User: The target is a FixH family protein from Psychrobacillus soli.

Target sequence: MVLTGCGAEEANHTNHEETTFQEIVVQIQTPEQLPVGEEVVLAAKVSQGEKAVDDADKVEFEVWESGLRDEGQMIEGTLTKDGVYEANYTFDHDGVYYMFAHTTARGLHTMPKQKLTVGSPDLSARITR

Starting minibinder: GIEEEIRRLLRKLQRLLRRVANSKRIRRYARPYRRTVRIFTRRYRKLVRSGASRRKLRRFYRQVRRFFRNLVDYLRDDDDDEEFDEFLED

Here is the predicted structure of the unmutated complex.
Amino acid sequence: MVLTGCGAEEANHTNHEETTFQEIVVQIQTPEQLPVGEEVVLAAKVSQGEKAVDDADKVEFEVWESGLRDEGQMIEGTLTKDGVYEANYTFDHDGVYYMFAHTTARGLHTMPKQKLTVGSPDLSARITR
Amino acid sequence: GIEEEIRRLLRKLQRLLRRVANSKRIRRYARPYRRTVRIFTRRYRKLVRSGASRRKLRRFYRQVRRFFRNLVDYLRDDDDDEEFDEFLED
Repeated sequence: MVLTGCGAEEANHTNHEETTFQEIVVQIQTPEQLPVGEEVVLAAKVSQGEKAVDDADKVEFEVWESGLRDEGQMIEGTLTKDGVYEANYTFDHDGVYYMFAHTTARGLHTMPKQKLTVGSPDLSARITR
Repeated sequence: GIEEEIRRLLRKLQRLLRRVANSKRIRRYARPYRRTVRIFTRRYRKLVRSGASRRKLRRFYRQVRRFFRNLVDYLRDDDDDEEFDEFLED
């Protein structure tokens, strides 16, 4: 095909940000050790590049006790500042738990996982089976 | 090289999503996951067409791999589940 006026227009529109893919990064900020029976804060920071994402479409915290995932809870996170989404939660007994921070933002979905040690669980009974 | 590694990873993601399409575990987030893989695929093609550097491609690869790891973690049970371990071999 002839090159008249077509073949060069893409090459000269070099937007630095457009050619650099910037991922959505979700960093769980919930402490790894938590008290039983006290309200705690589940938290995740959402960023793209080095900028906070204050307009995530949804952040949901999934929390479950090890071995009991089908009984887990889904808690909606709310923006508090600088891309940090939080929810209040109270663990009602000692245990080893896990959480996901399910995040949809900028059309992308991701969900980091973190182990939570609540109270003083009997590690020999739960972790080993 | 890096382009082949990215294509292989994207194909692995597509196969994984097809394998679990009927699983209860994925039902809640299946649409967001499929959309994310479509976006990754489109962005890869854009990076190649724009002549992206090896450095940009490696950064993109790491981002897709992080998503892949998170997806496998989501699909497994949380303790001692060995299902999908073959997908985590790098």

Model: All structures and outcomes here are a model's predictions, plausible but not verified by measurement.

User: What happens with L71V and Y74E in the starting design?

Model: The binder's Leu71, in helix 3, rests on target Met111, while Tyr74 lies against target Phe100 and His102 and makes a backbone hydrogen bond to Arg69. The pair is predicted to be very damaging. Valine hardly reaches Met111. Glutamate gains a salt bridge to Arg69 but leaves His102 and sits near the target's Glu62, so repulsion and poorer packing probably outweigh the gain. The starting design remains the current lead.

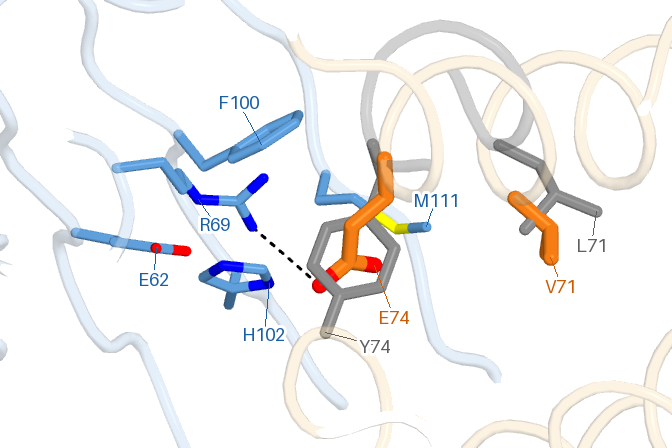
Y74E and L71V beside target Glu62, Arg69, Phe100, His102 and Met111, with old side chains gray, new ones orange and target residues blue. In every panel, a dashed line is a polar contact in that particular model; the text goes by what most predictions agree on, which may be fewer bonds.

User: What about Y29Q with F60I?

Model: The binder's loop residue Tyr29 hydrogen-bonds to target Glu60 and packs against Met74, His102 and His109; Phe60, in helix 3, meets target Phe21. This candidate is computed to be strongly unfavorable. Glutamine only brushes His102, isoleucine loses Phe21, and the binder's Arg28 lets go of Glu60 and Met74. Both broad rings may be needed to cover their patches.

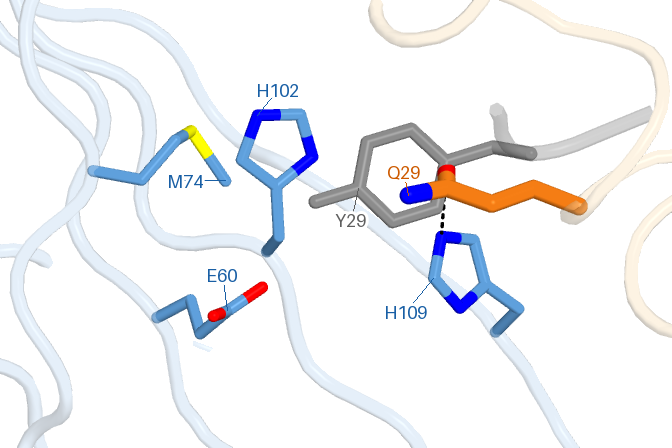
Y29Q with target Glu60, Met74, His102 and His109.

User: And R28L with Y29L?

Model: The binder's Arg28 forms a salt bridge with target Glu60, Tyr29's hydrogen-bond partner, and leans on Met74. Replacing both is predicted to diminish binding sharply. Leu28 has no lasting contact, and Leu29 just grazes target His102 and His109. Neither side chain can hydrogen-bond to Glu60, which likely loosens the loop.

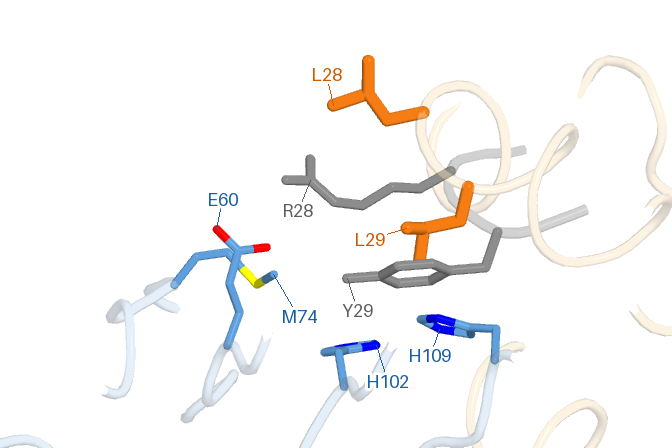
Y29L and R28L with target Glu60, Met74, His102 and His109.

User: How do L47G and D78F fare?

Model: The binder's Leu47, in helix 2, has no steady target contact, and Asp78, in the tail, hydrogen-bonds to target Trp64. The result is computed to be unfavorable. Phe78 settles against target Arg69, which loses its contacts with binder Arg25, Tyr74 and Arg76. New salt bridges elsewhere apparently do not compensate, and glycine may also weaken the helix.

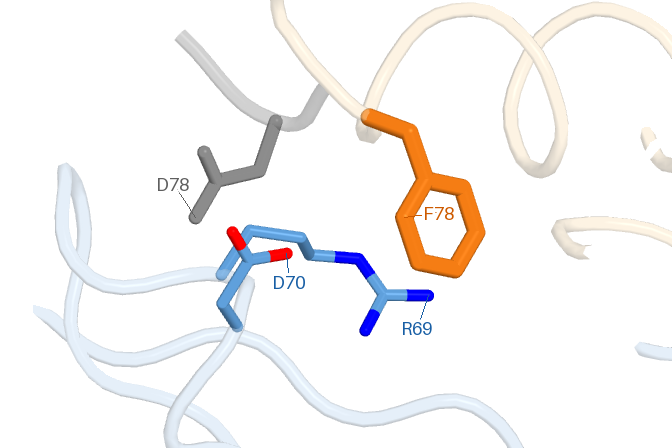
D78F near target Arg69 and Asp70, with the old binder laid onto the new pose.

User: What do Y29A and K46S do?

Model: They remove the binder ring lying between target Glu60, Met74, His102 and His109, and a helix 2 lysine with no lasting target contact. A large drop in binding is predicted. Neither new residue engages the target. Since Lys46 had no contact to lose, the missing tyrosine is the likelier cause.

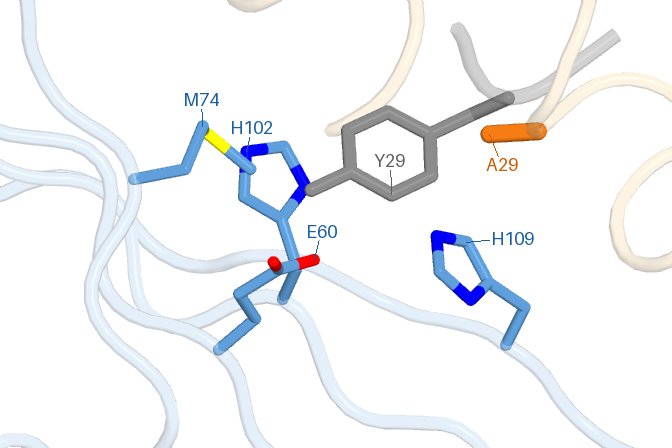
Y29A with target Glu60, Met74, His102 and His109.

User: Suppose Y29S comes with T36L?

Model: Alongside Tyr29, this changes the binder's Thr36, which hydrogen-bonds from helix 2 to the backbone of target His109. The combination is predicted to be severely damaging. No reliable bound arrangement emerges, so new contacts cannot be described. Disturbing two neighbors of His109 at once may be too much.

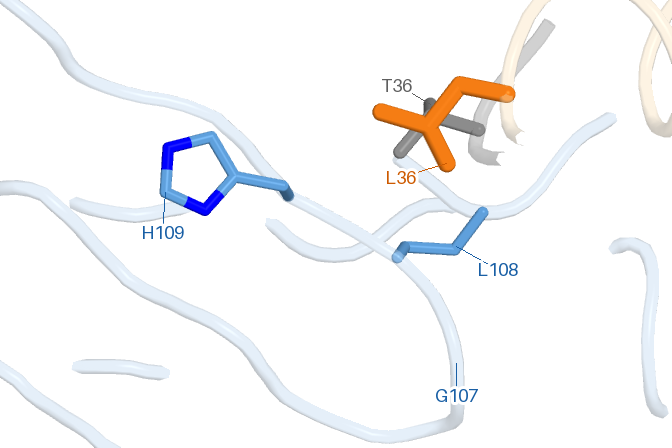
T36L with target Gly107, Leu108 and His109.

User: What about Y29I and Q63I?

Model: Tyr29 normally reaches target Glu60 and both histidines, while the binder's Gln63, in helix 3, lies against target Glu23. Together the replacements are predicted to diminish binding. Ile29 touches target Met111 instead, and binder Asn70 loses that residue. Ile63 keeps Glu23 and adds Phe21, so the loss more plausibly arises at position 29.

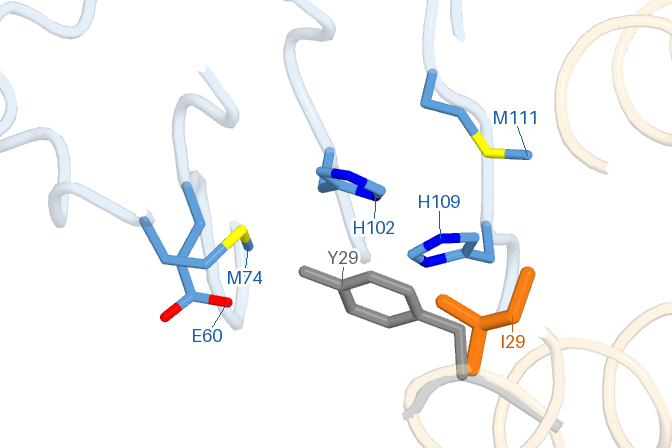
Y29I with target Glu60, Met74, His102, His109 and Met111.

User: And Y29H with D79T?

Model: The binder's Tyr29 bonds to target Glu60, whereas Asp79, in the tail, only skims target Gly67 and Tyr98. This pairing is computed to be highly unfavorable. Histidine scarcely meets Glu60 or Met74, Thr79 has no steady partner, and binder Arg28 loses its salt bridge. A shorter polar ring seems unable to span the tyrosine's site.

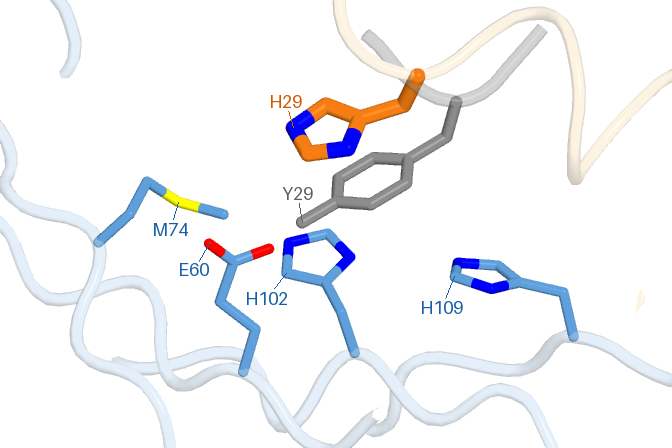
Y29H with target Glu60, Met74, His102 and His109.

User: What is the effect of R28G and L47A?

Model: The binder's Arg28 holds target Glu60 and Met74; Leu47 has no regular target partner. The prediction is that these replacements are damaging. Neither new residue makes steady contact, the binder shifts, and its Arg25 leaves target Arg69. Losing the salt bridge could explain this, though Leu47 may also support the binder's fold.

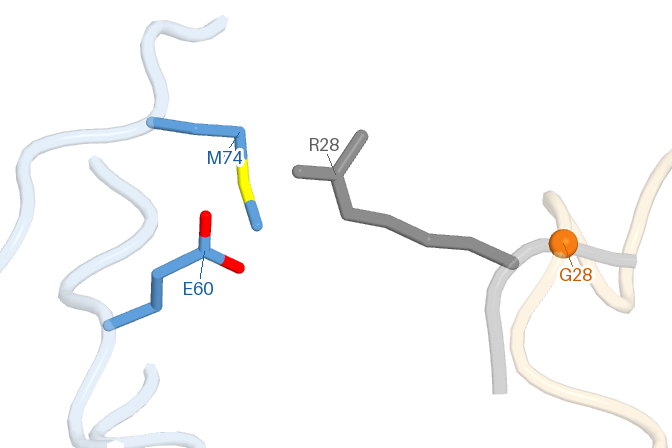
R28G with target Glu60 and Met74.

User: How does Y29I do alongside D79P?

Model: Here the binder gives up Tyr29's hold around target Glu60 and Asp79's faint touch on Gly67 and Tyr98. Predicted binding falls steeply. Ile29 barely reaches target His102, His109 and Met111, and Pro79 has no lasting contact. Binder Tyr33 also loses His109 and Met111, and Arg76 its bond to Arg69, suggesting that the disturbance spreads.

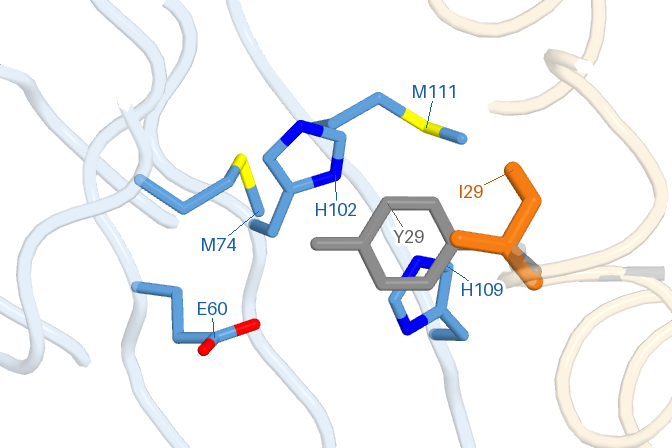
Y29I with target Glu60, Met74, His102, His109 and Met111.

User: What about F40Q with L47V?

Model: Both are in the binder's helix 2, where Phe40 grazes target Leu108 and Leu47 makes no steady contact. The candidate is computed to be unfavorable. Gln40 still grazes Leu108 and Val47 gains target Phe21, so the contacts do not explain the loss. Packing within the binder might suffer.

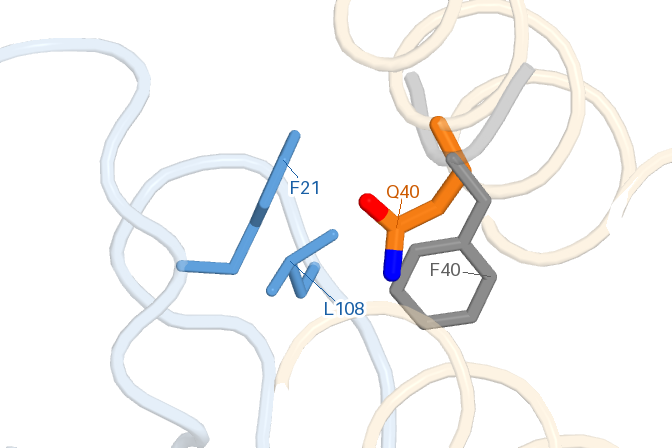
F40Q with target Phe21 and Leu108.

User: And R59S with F67K?

Model: In the binder's helix 3, Arg59 has no lasting target contact and Phe67 rests on target His109. The replacements are predicted to be tolerated, with little net change, and are not kept. Ser59 stays free, while Lys67 hydrogen-bonds to Thr110 and the His109 backbone of the target, perhaps making up for the lost ring.

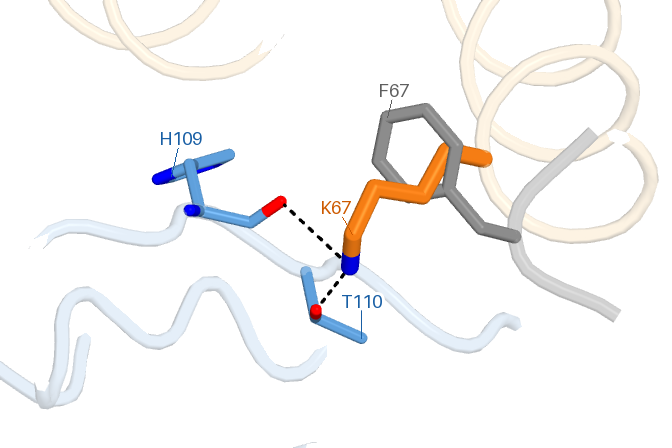
F67K with target His109 and Thr110.

User: What happens with Y29F and Y74R?

Model: These binder tyrosines both touch target His102, with Tyr29 also bonding to Glu60 and Tyr74 covering Phe100. Changing them together is predicted to be very damaging. The model finds no trustworthy placement for the binder. Phenylalanine lacks the hydroxyl for Glu60, and arginine could repel target Arg69, but either explanation is tentative.

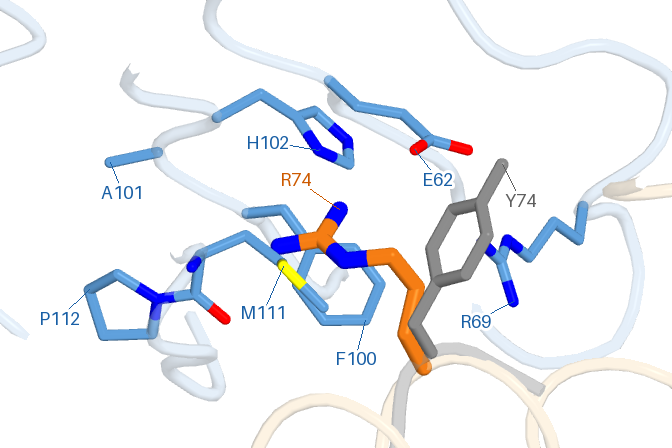
Y74R laid onto the earlier design's pose, with target Glu62, Arg69, Phe100, Ala101, His102, Met111 and Pro112.

User: How about R76E and D78N?

Model: In the binder's tail, Arg76 makes a backbone hydrogen bond to target Arg69, and Asp78 bonds to Trp64. This candidate is predicted to diminish binding. The binder shifts and both bonds disappear, leaving only glancing contacts with target Arg69 and Arg129. The tail probably loses its anchoring.

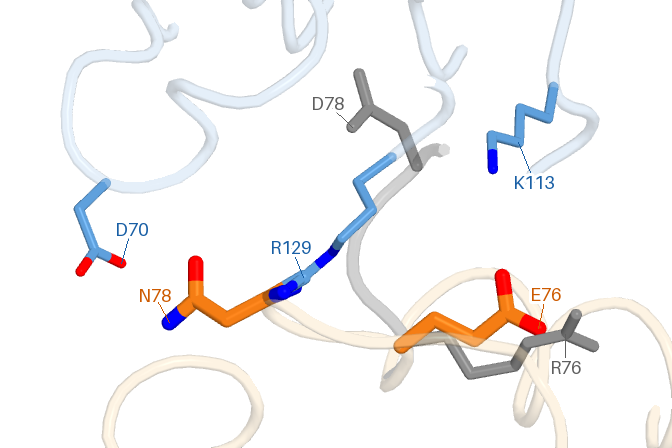
D78N and R76E near target Asp70, Lys113 and Arg129, with the old binder laid onto the new pose.

User: And Y29L with D78G?

Model: The binder's Tyr29 and Asp78 hydrogen-bond to target Glu60 and Trp64, respectively. Their replacement is computed to be unfavorable. Leucine again only brushes the target histidines, glycine has no steady contact, and binder Arg28 slips off Met74. Hydrophobic bulk alone seems a poor substitute for tyrosine.

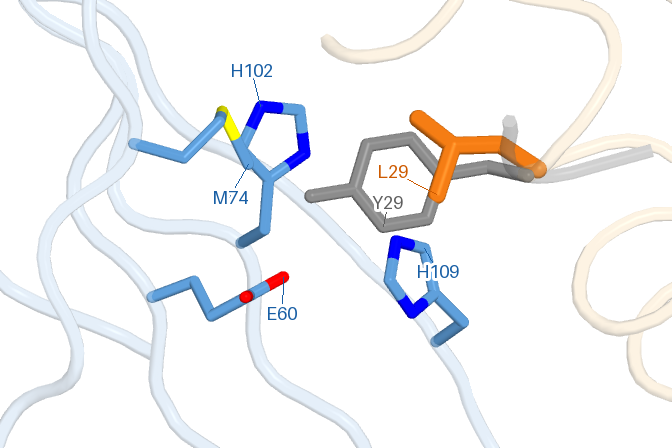
Y29L with target Glu60, Met74, His102 and His109.

User: What do N70S and R76I do?

Model: The binder's Asn70, in helix 3, touches target Met111, and Arg76 has its backbone bond to Arg69. Predicted binding is essentially unchanged, so the starting design stays the current lead. Serine keeps Met111, while isoleucine only skims target Arg69 and Lys113. The bond from position 76 therefore looks dispensable.

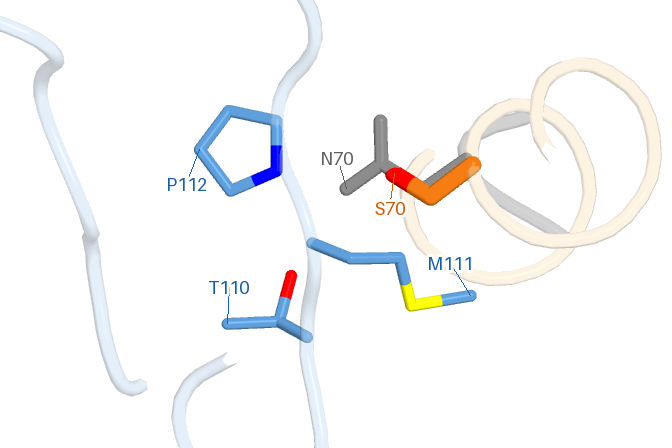
N70S with target Thr110, Met111 and Pro112.

User: What about R43E with Q63I?

Model: The binder's Arg43, in helix 2, lies against target Phe21, and Gln63 against Glu23. The pair is predicted to be advantageous, and this candidate becomes the current lead. Glu43 retains Phe21, while Ile63 packs against both Phe21 and Glu23. Extra nonpolar cover for that ring may help, as may less positive charge on an arginine-rich helix; the effects cannot be separated. Ile63 made the same contacts beside Y29I, where losing the tyrosine could have masked a benefit.

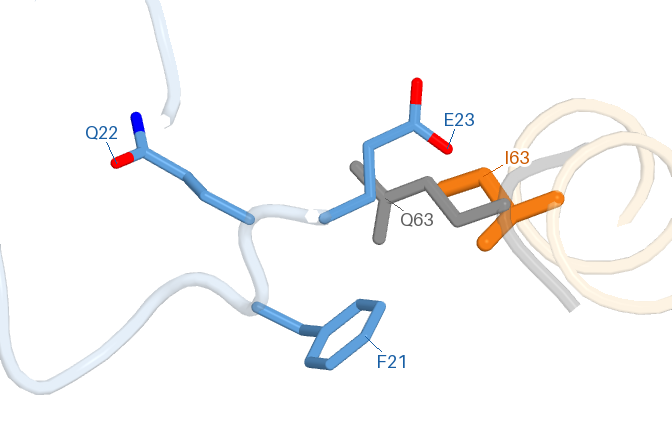
Q63I with target Phe21, Gln22 and Glu23.

User: How do T36V and N70Q affect that design?

Model: In the current lead, Thr36 bonds to the backbone of target His109, while Asn70 bonds to target Thr110 and touches Met111. These replacements are predicted to boost binding, and both are carried forward. Valine trades the hydrogen bond for packing against Leu108 and His109, though binder Ile39 leaves Gly107. Glutamine keeps the old contacts and adds a hydrogen bond to the Met111 backbone, probably through its longer reach.

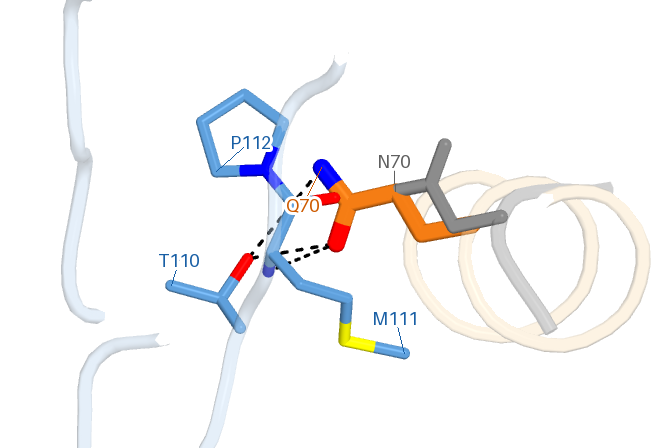
N70Q with target Thr110, Met111 and Pro112.

User: And V36T with D79P?

Model: The current lead's Val36 packs against target Leu108 and His109. Its Asp79 now hydrogen-bonds to and rests on target Tyr98, and forms a salt bridge with Lys113. The candidate is computed to be about neutral and is not adopted. Threonine restores the His109 backbone bond and binder Ile39 regains Gly107, while proline barely touches Tyr98 or Lys113 and binder Leu71 leaves Met111. Unless these effects cancel, neither Val36 nor Asp79 seems essential.

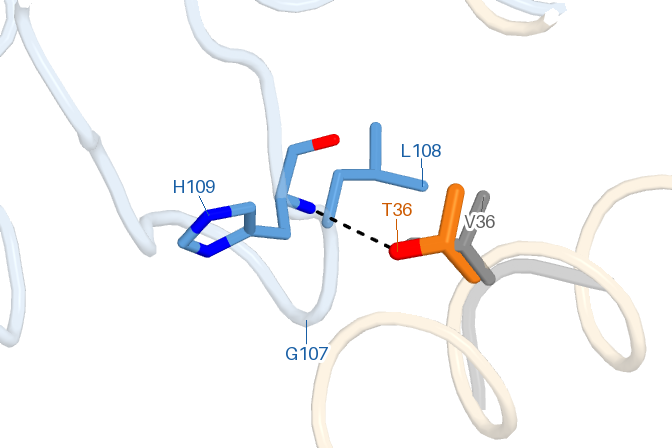
V36T with target Gly107, Leu108 and His109.

User: Which design is best overall?

Model: The one carrying T36V, R43E, Q63I and N70Q. It is computed to be far more favorable than the start, with a confidently modelled interface.

Final sequence: GIEEEIRRLLRKLQRLLRRVANSKRIRRYARPYRRVVRIFTREYRKLVRSGASRRKLRRFYRIVRRFFRQLVDYLRDDDDDEEFDEFLED

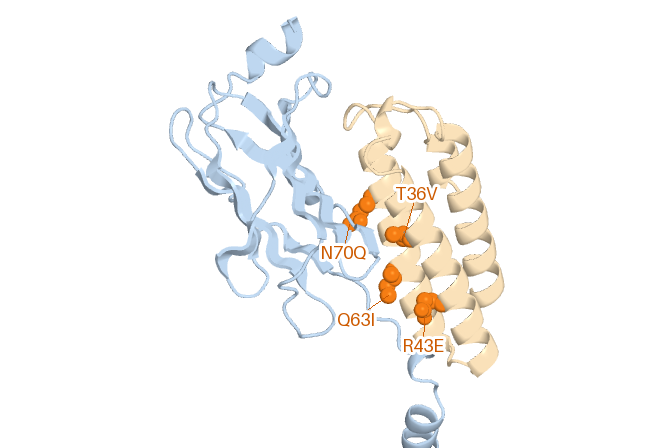
The whole final complex, with the target pale blue, the binder pale orange and side chains that differ from the start as orange spheres.

User: What does this target want from a binder?

Model: The predictions favor tyrosine at binder position 29, bonding to target Glu60 and covering His102 and His109, with Arg28 supplying a salt bridge beside it. They also favor Tyr74 against target Phe100 and His102. Every candidate altering one of these fares worse, though each carries a second replacement.

Around target Phe21, they favor nonpolar packing from binder Phe60 and Ile63, accompanied by Glu43. Along the target strand from Leu108 into Met111, they favor packing from binder Tyr33 and Leu71, valine or threonine at 36, and a glutamine at 70 that reaches the backbone. Position 67 appears to accept either a ring or a hydrogen-bonding lysine.

The predictions argue against smaller or aliphatic residues at 29, charged ones at 74, and removing Arg28. Replacing Asp78, or Phe40 and Leu47 despite their sparse target contacts, also accompanies predicted losses.